Design review: a nanobody against a RAMA domain-containing protein

The target is a RAMA domain-containing protein from Streptomycetaceae; the sequence used may be only one domain of it. The binder is a nanobody, a single antibody domain that reaches its target mainly through three loops, CDR1, CDR2 and CDR3. Nobody has measured affinity for any design here: structures and outcomes alike are computed predictions.

Target sequence: MTVVIRVSLPNATVETKTVGDDIHIDIRVAEDGSDSATSTTPGGLAPMLERGDLVAGEELYWSRPRLGVKHLATVLPNGWLQFDGKAYRTPSGAAVAAAHTAADGWTAWRRSRDGVIIGSLRNQD

Starting binder sequence: DVQLVESGGGLVQPGGSLRLSCAASESIDDNMSMAWYRQGPGEQRELVAVIIQGGGTQYADSVKGRFTISRDNAKNMVYLLMSNLRPEDTAVYYCNRNPSSPWGQGTQVTVSS

Modelled complex:
């Protein structure tokens, strides 16, 4: 007999563990859309890390000359991006945090060592 | 701006253990991401471990399984427990939350027989 449990909750994390003869299912919902409860979910930069196009600990920047600001961020080992003391699963999450408004991180962030827009790394074969 | 001071380094034999400490000048909590870096002689500074908001951890491949990052928000402390140390772990270790923030003095770890 197969038992199927379907969970349709945005931004939910599901944790299952066996306790004696019971299966415990813990469902957590992040209100802000981040995966703050665990870092095991691969970040949006994970494919670039796997290919070697980015290196963990590497600096990204977003220069906004009209505002006189240069934002700096760090690539994390699981493909997350650290900005201003917080970690974001995607470059757009970090860009929205930096801009305080809608932003596309894939066109905003550049690799500091050569200025390449990180979105161009995502689309490589 | 949070000031961070590293301590706990020293001379240790291969296979040994050390716990590094990072004292924060302001309250830290689960909403903050904190990281340890290291810089060996003549090398670039490299990321070693990070603890993200909510308590998740990530590690560089070179230290995974040997190092553990943790924090104690009540004491405003972040720790790096280093086990099974190797000569290549010799470096100055730094904690930081934001790469644009000034780096501290760091704490020297030397692994040598």

Numbering is sequential along each chain, not an antibody scheme. The target site combines strand residues (G57, L72, L76, W80, Q82, K86, A87) with loop residues (S39, P77, N78, G85). It is largely nonpolar, with polar groups and exposed backbone around it. In the starting model, binder CDR2 covers much of it: V50 sits against target L76, I52 against W80 and A87, Q53 against K86 and A87, and Q58 against S39, P77 and N78. Binder S33 in CDR1 meets target Q82, G85 and K86, framework L47 meets G57 and P77, and CDR3 adds R97 near Q82 and S100 near L72.

1. Against the target, the P99A+S100H mutant is predicted to perform better than the starting design, so both CDR3 mutations are carried forward. Binder S100 rests against target L72. H100 keeps that contact and adds a hydrogen bond to target E59, while residue 99 touches the target only lightly before and after. Binder S33 loses its backbone hydrogen bond to Q82 and some contact there. A plausible reason for the gain is that histidine, larger than serine and still polar, can use both L72 and acidic E59. The mutations come together, so their shares are unknown.

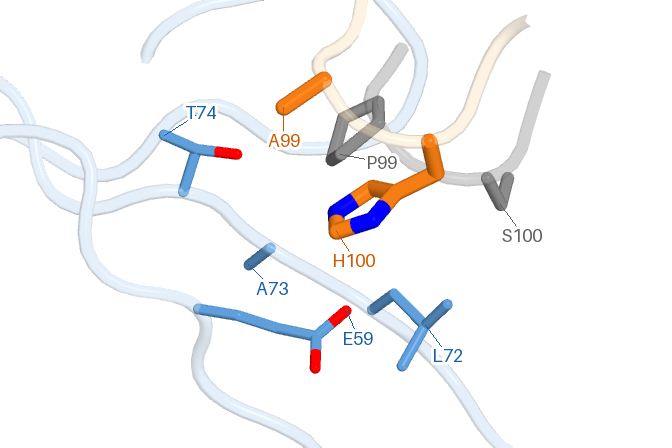
Close-up of P99A and S100H, with the old side chains gray, the new ones orange and target residues E59, L72, A73 and T74 blue. Throughout, dashed lines are the polar contacts of just the one model drawn; the description keeps to bonds found in a majority of the models.

2. The binder bearing G55Y+T57L is predicted to stick to the target far worse than the incumbent, which stays in place. Both positions are in CDR2. G55 has no steady contact with the target, and T57 gives a backbone hydrogen bond to target S39. In the mutant, neither residue has a dependable placement. Two bulkier side chains may crowd this stretch, but the pair does not show which one matters.

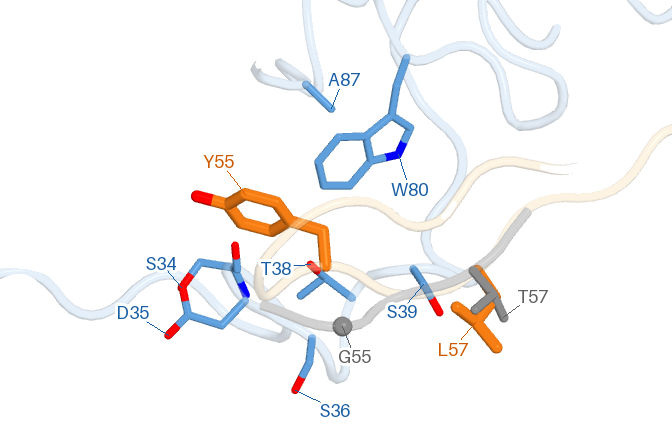
Close-up of G55Y and T57L laid onto the earlier design's pose, near target residues S39, T38, W80 and A87.

3. CDR2 mutation V50A in the binder: predicted to weaken binding to the target strongly, so the incumbent stays. V50 sits against target L76, and the model finds no reliable arrangement once alanine replaces it. This is a single mutation, so the result belongs to position 50 alone. The likely reason is lost nonpolar bulk: alanine is also nonpolar but offers less surface to a leucine.

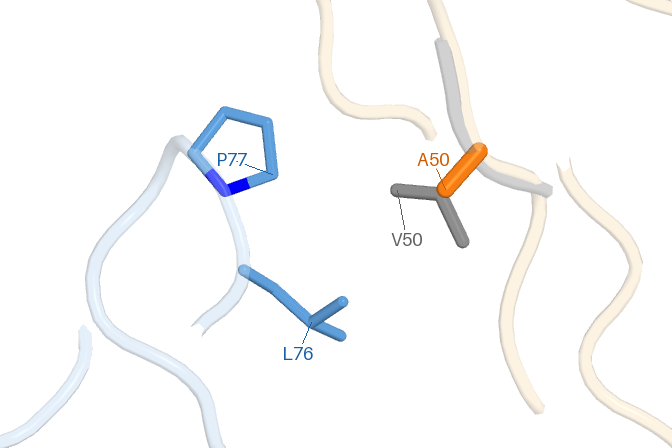
Close-up of V50A laid onto the earlier design's pose, with target residues L76 and P77.

4. Entry type: variant. Change: S33W+T57I. Predicted verdict: strongly destabilizing for binding, and the incumbent stays. In CDR1, S33 hydrogen-bonds to target Q82 and, through both its side chain and its backbone, to the backbone of G85. In CDR2, T57 holds S39 through its backbone. The model loses confidence in both contacts. Tryptophan may simply be too large for the space serine fills, but T57I changes at the same time and could be responsible.

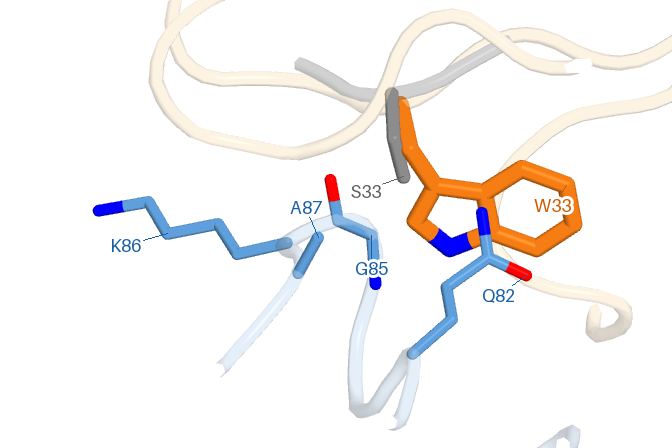
Close-up of S33W laid onto the earlier design's pose, with target residues Q82, G85, K86 and A87.

5. Judged against the incumbent, S33D confers much diminished predicted binding to the target and is not kept. The same S33 contacts with target Q82 and G85 are at stake, and none is dependably replaced. Here the mutation stands alone. Aspartate is close to serine in size but carries a negative charge, so the cost of burying that charge is a reasonable suspect. Target K86 lies nearby with the opposite charge, yet the prediction shows no benefit from it.

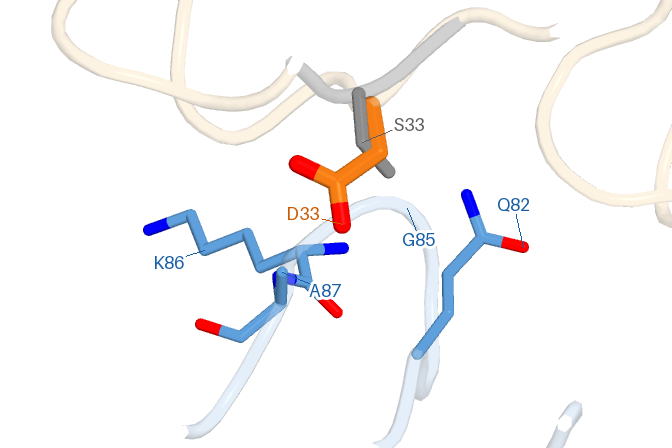
Close-up of S33D laid onto the earlier design's pose, with target residues Q82, G85, K86 and A87.

6. Predicted binding affinity following R97Q turns out about unchanged, and the incumbent stays. R97, in CDR3, gives a backbone hydrogen bond to target Q82, and Q97 gives the same one. Since the recorded contact does not involve the side chain, it is unsurprising that a long polar glutamine can stand in for arginine. The positive charge does not seem to be essential.

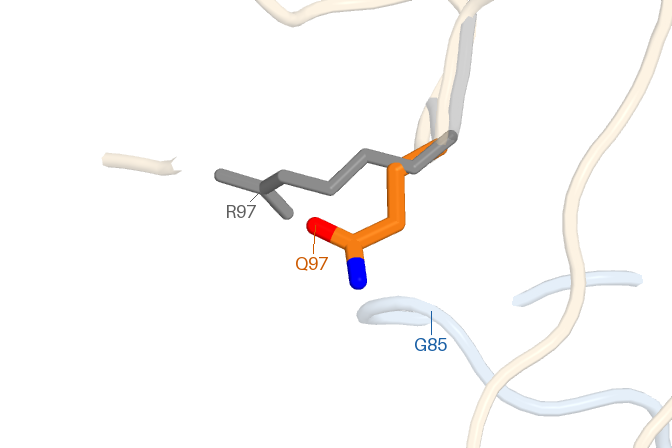
Close-up of R97Q, with target residue G85.

7. Against the target, the S33I+Y59H mutant is predicted to perform better than the incumbent and replaces it, carrying both mutations forward. At position 33, serine's hydrogen bonds to target Q82 and G85 give way to broad contact between isoleucine and Q82, G85, K86 and A87. At position 59, at the end of CDR2, tyrosine and histidine alike only graze target P77. Isoleucine's larger nonpolar surface may more than repay the lost hydrogen bonds, though the contacts alone cannot rule out a part for Y59H.

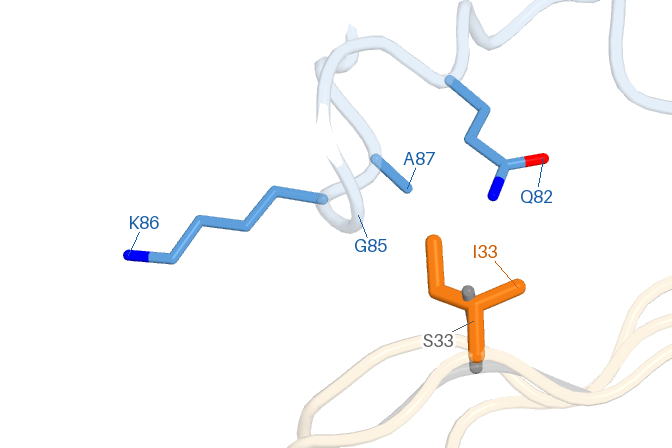
Close-up of S33I, the old binder laid onto the new pose, with target residues Q82, G85, K86 and A87.

8. The binder bearing I52T is predicted to stick to the target far worse than the incumbent, so the mutation is dropped. I52, in the middle of CDR2, lies against target W80 and A87, and T52 has no dependable placement there. This is again a single mutation. Threonine is smaller and more polar than isoleucine, which probably suits a contact with tryptophan and alanine poorly.

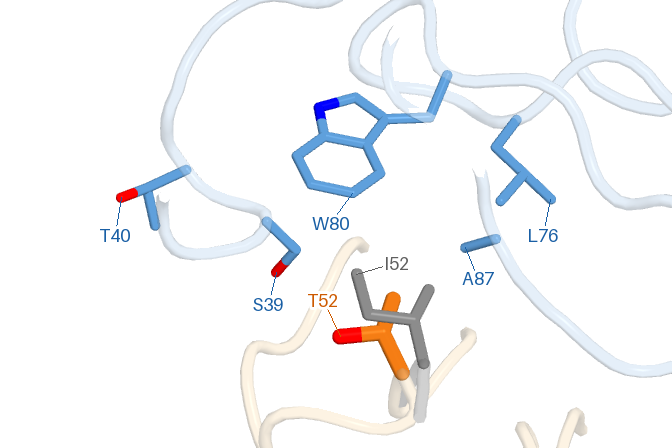
Close-up of I52T, with target residues S39, T40, L76, W80 and A87.

9. CDR2 mutations I52L+H59E in the binder: predicted to leave binding to the target about as it is, and the incumbent stays. L52 keeps the contacts with target W80 and A87 and adds S39. E59, like H59, only grazes P77. Elsewhere, I33 gains a backbone pairing with G85 but loses A87, Q58 gains a hydrogen bond to the backbone of S39, and R97 loses its backbone bond to Q82. Leucine matches isoleucine in size and nonpolar character, which probably explains why position 52 tolerates it.

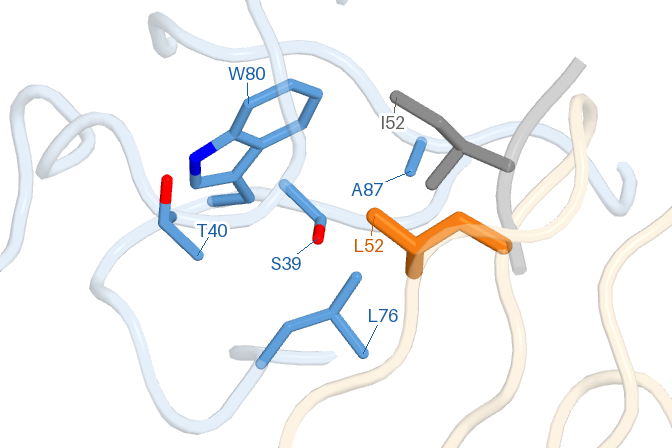
Close-up of I52L, with target residues S39, T40, L76, W80 and A87.

10. Entry type: variant. Change: T57N+N98P. Predicted verdict: strongly destabilizing for binding, and the incumbent stays. In the incumbent, T57 only brushes target T40, and N98 in CDR3 only brushes Q82. Neither replacement is placed with confidence. Such slight contacts do not explain so large a loss. Proline restricts the backbone and may disturb the CDR3 loop, but T57N is not separated from it.

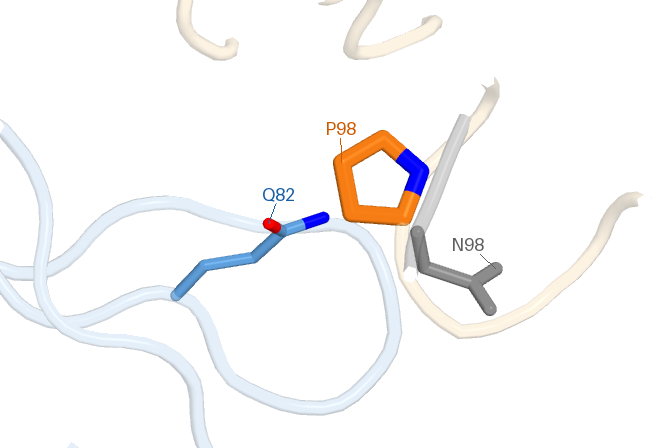
Close-up of N98P laid onto the earlier design's pose, with target residue Q82.

11. Judged against the incumbent, N31D+Q53I confers much diminished predicted binding to the target, and neither mutation is kept. N31, in CDR1, makes only marginal contact with target G85. Q53, in CDR2, does more: it lies along K86 and A87 and its side chain hydrogen-bonds to the backbone of A87. Isoleucine cannot make that side-chain bond, a likely part of the loss, although the added charge at D31 may also contribute.

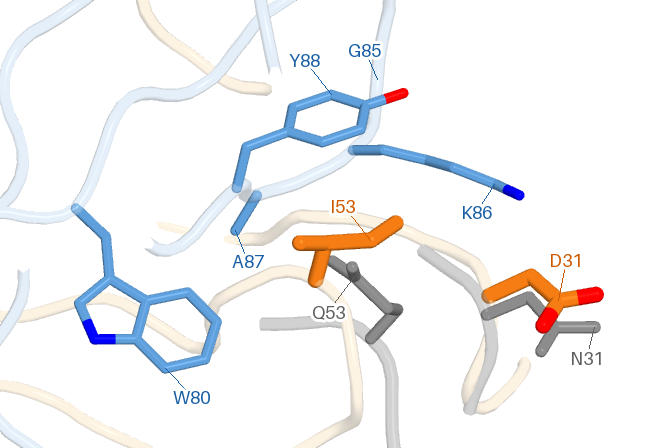
Close-up of N31D and Q53I laid onto the earlier design's pose, with target residues G85, K86, A87, W80 and Y88.

12. Predicted binding affinity following I33V+Q53S turns out lower, though this is not one of the severe losses, and the incumbent stays. V33 still covers target Q82, G85, K86 and A87 and gains a backbone pairing with G85. S53 gives up K86 and A87 and hydrogen-bonds instead to the backbone of target D35. Serine is polar like glutamine but much shorter, so the lost coverage at position 53 is the more visible cost. I33V may still have a share.

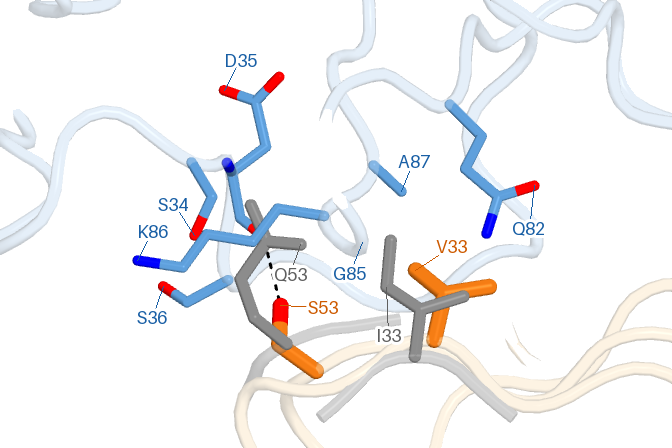
Close-up of I33V and Q53S, with target residues D35, Q82, G85, K86 and A87.

13. Against the target, the N98L mutant is predicted to perform far worse than the incumbent, which remains. N98 touches target Q82 only lightly, and L98 is not placed reliably. The mutation is alone, so position 98 clearly matters to the prediction, but its contacts do not say why. Exchanging a polar side chain for a nonpolar one may upset the CDR3 loop itself.

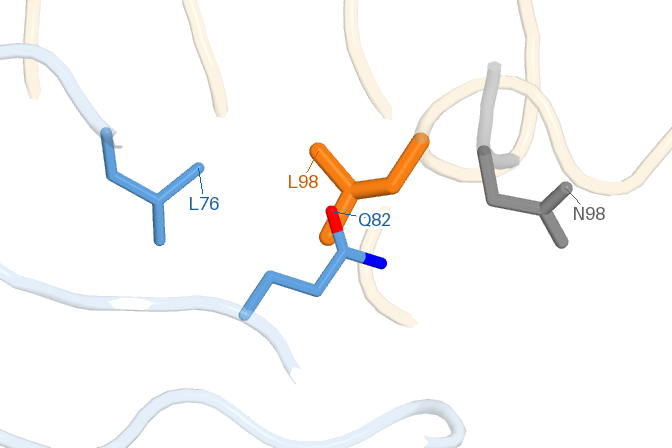
Close-up of N98L laid onto the earlier design's pose, with target residues L76 and Q82.

14. The binder bearing R97S is predicted to stick to the target far worse than the incumbent, and the mutation is dropped. R97 offers its backbone to target Q82, a bond that serine could in principle also make, yet the model gives no dependable pose. The contacts therefore leave the loss unexplained. Compared with the tolerated R97Q, the clearest difference is length: serine is far shorter than arginine or glutamine.

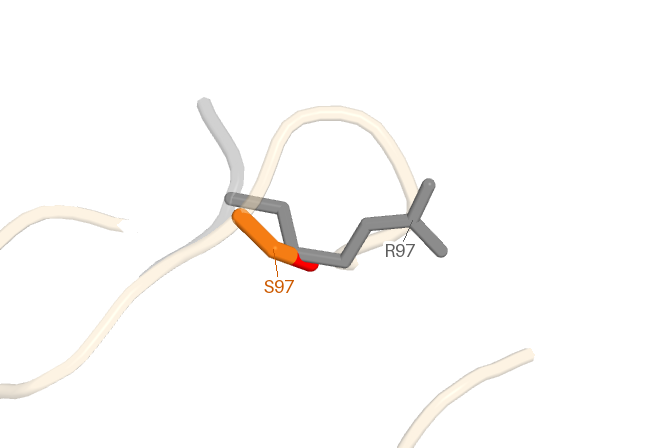
Close-up of R97S laid onto the earlier design's pose, with no target residue close enough to be drawn.

15. Mutations I52T in CDR2 and H100Y in CDR3 of the binder: predicted to weaken binding to the target strongly, and the incumbent stays. I52 contacts target W80 and A87, while H100 now contacts L72. Confidence in both is lost. I52T alone already gives a large predicted loss, so it is enough to account for this one. Whether tyrosine could serve at position 100 remains open.

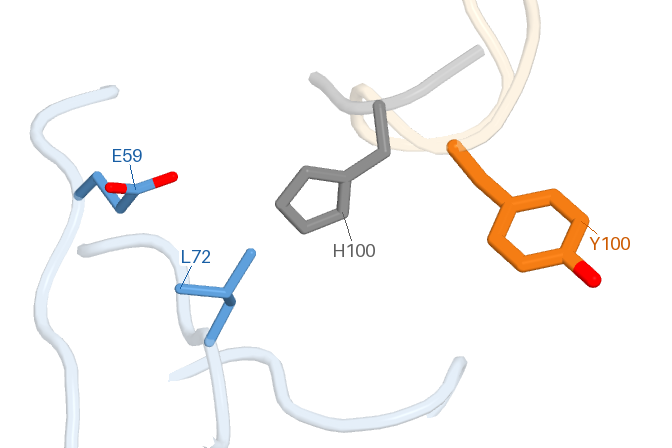
Close-up of H100Y laid onto the earlier design's pose, with target residues E59 and L72.

16. Entry type: variant. Change: Q53S+R97Y. Predicted verdict: strongly destabilizing for binding, and the incumbent stays. The contacts at risk are Q53 with target K86 and A87, including the bond to the A87 backbone, and the backbone bond from R97 to Q82. Neither survives with confidence. Q53S also appears in the milder loss with I33V, so R97Y may add harm here, perhaps because its bulky aromatic ring fits poorly. The pairing leaves that unproven.

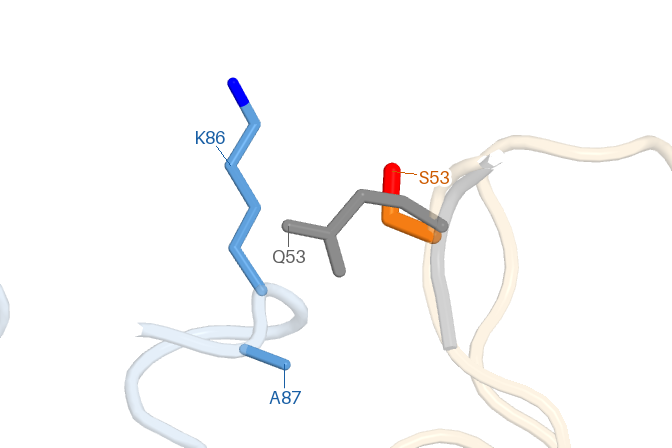
Close-up of Q53S laid onto the earlier design's pose, with target residues K86 and A87.

17. Judged against the incumbent, M34L confers greatly improved predicted binding to the target and is carried forward. Residue 34, in CDR1, has no steady contact with the target as methionine or as leucine. The changes appear elsewhere: framework Y37 now rests against target G57, and framework L47 gains contact with A56 and a backbone pairing with it. The effect is presumably indirect, with leucine's different shape altering the packing inside the binder, but the contacts do not show how.

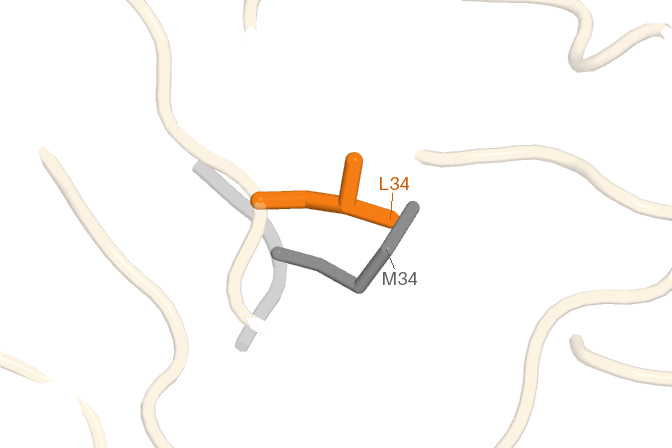
Close-up of M34L, with no target residue close enough to be drawn.

18. Predicted binding affinity following I33V+H100S turns out far lower, and the incumbent stays. V33 keeps target Q82, G85 and K86 but loses A87, and S100 no longer holds L72 steadily. The whole pose shifts, and the framework contacts of Y37 with G57 and L47 with A56 disappear. Both replacements are smaller than what they replace, so lost surface is a fair inference. How much each contributes is not resolved.

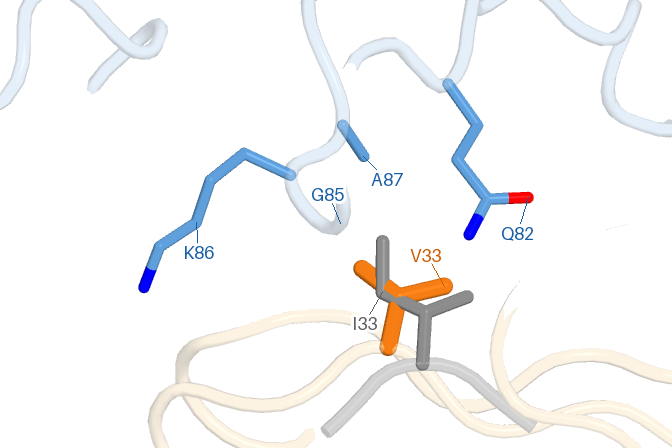
Close-up of I33V, with target residues Q82, G85, K86 and A87.

The overall best prediction is the M34L mutant, which also carries S33I, Y59H, P99A and S100H. It is predicted to bind far better than the starting design, with a confidently modelled interface.

Final binder sequence: DVQLVESGGGLVQPGGSLRLSCAASESIDDNMILAWYRQGPGEQRELVAVIIQGGGTQHADSVKGRFTISRDNAKNMVYLLMSNLRPEDTAVYYCNRNAHSPWGQGTQVTVSS

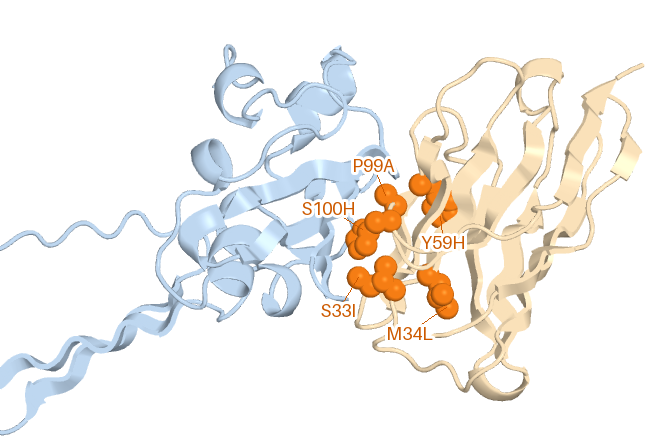
The whole final complex, target pale blue and binder pale orange, with the side chains that differ from the start as orange spheres.

What this target wants, as far as the predictions go, is a well-filled nonpolar center with a few well-placed polar contacts. CDR2 carries much of it. Position 50 favors valine over alanine, to cover L76. Position 52 favors isoleucine, with leucine a plausible substitute, against W80 and A87; threonine is best avoided. Position 53 favors glutamine, which spans K86 and A87 and bonds to the A87 backbone; serine and isoleucine appear only in losing pairs. T57 is safest left alone, since leucine, isoleucine and asparagine all come with large losses, though never tested singly. Q58, never varied, bonds to the backbones of S39 and N78 and is worth keeping.

In CDR1, position 33 favors a mid-sized nonpolar side chain against Q82, G85, K86 and A87. Isoleucine has the best support, aspartate is disfavored, and valine and tryptophan remain unresolved. Leucine at position 34 is strongly favored although it does not touch the target, a reminder that residues behind the interface can matter. The framework contacts of Y37 and L47 with G57 and A56 accompany that gain and deserve protection.

In CDR3, position 97 favors a long polar side chain, arginine or glutamine, over serine. N98 is best kept: leucine is disfavored, and proline appears only in a losing pair. Histidine at position 100, beside L72 and within possible reach of E59, is favored together with A99, but its separate value is untested. Position 59 sits at the edge and looks permissive, with histidine and glutamate both seen in designs that hold up. The main things to avoid are trimming the nonpolar center, placing a negative charge at position 33 and disturbing CDR3 at positions 97 and 98.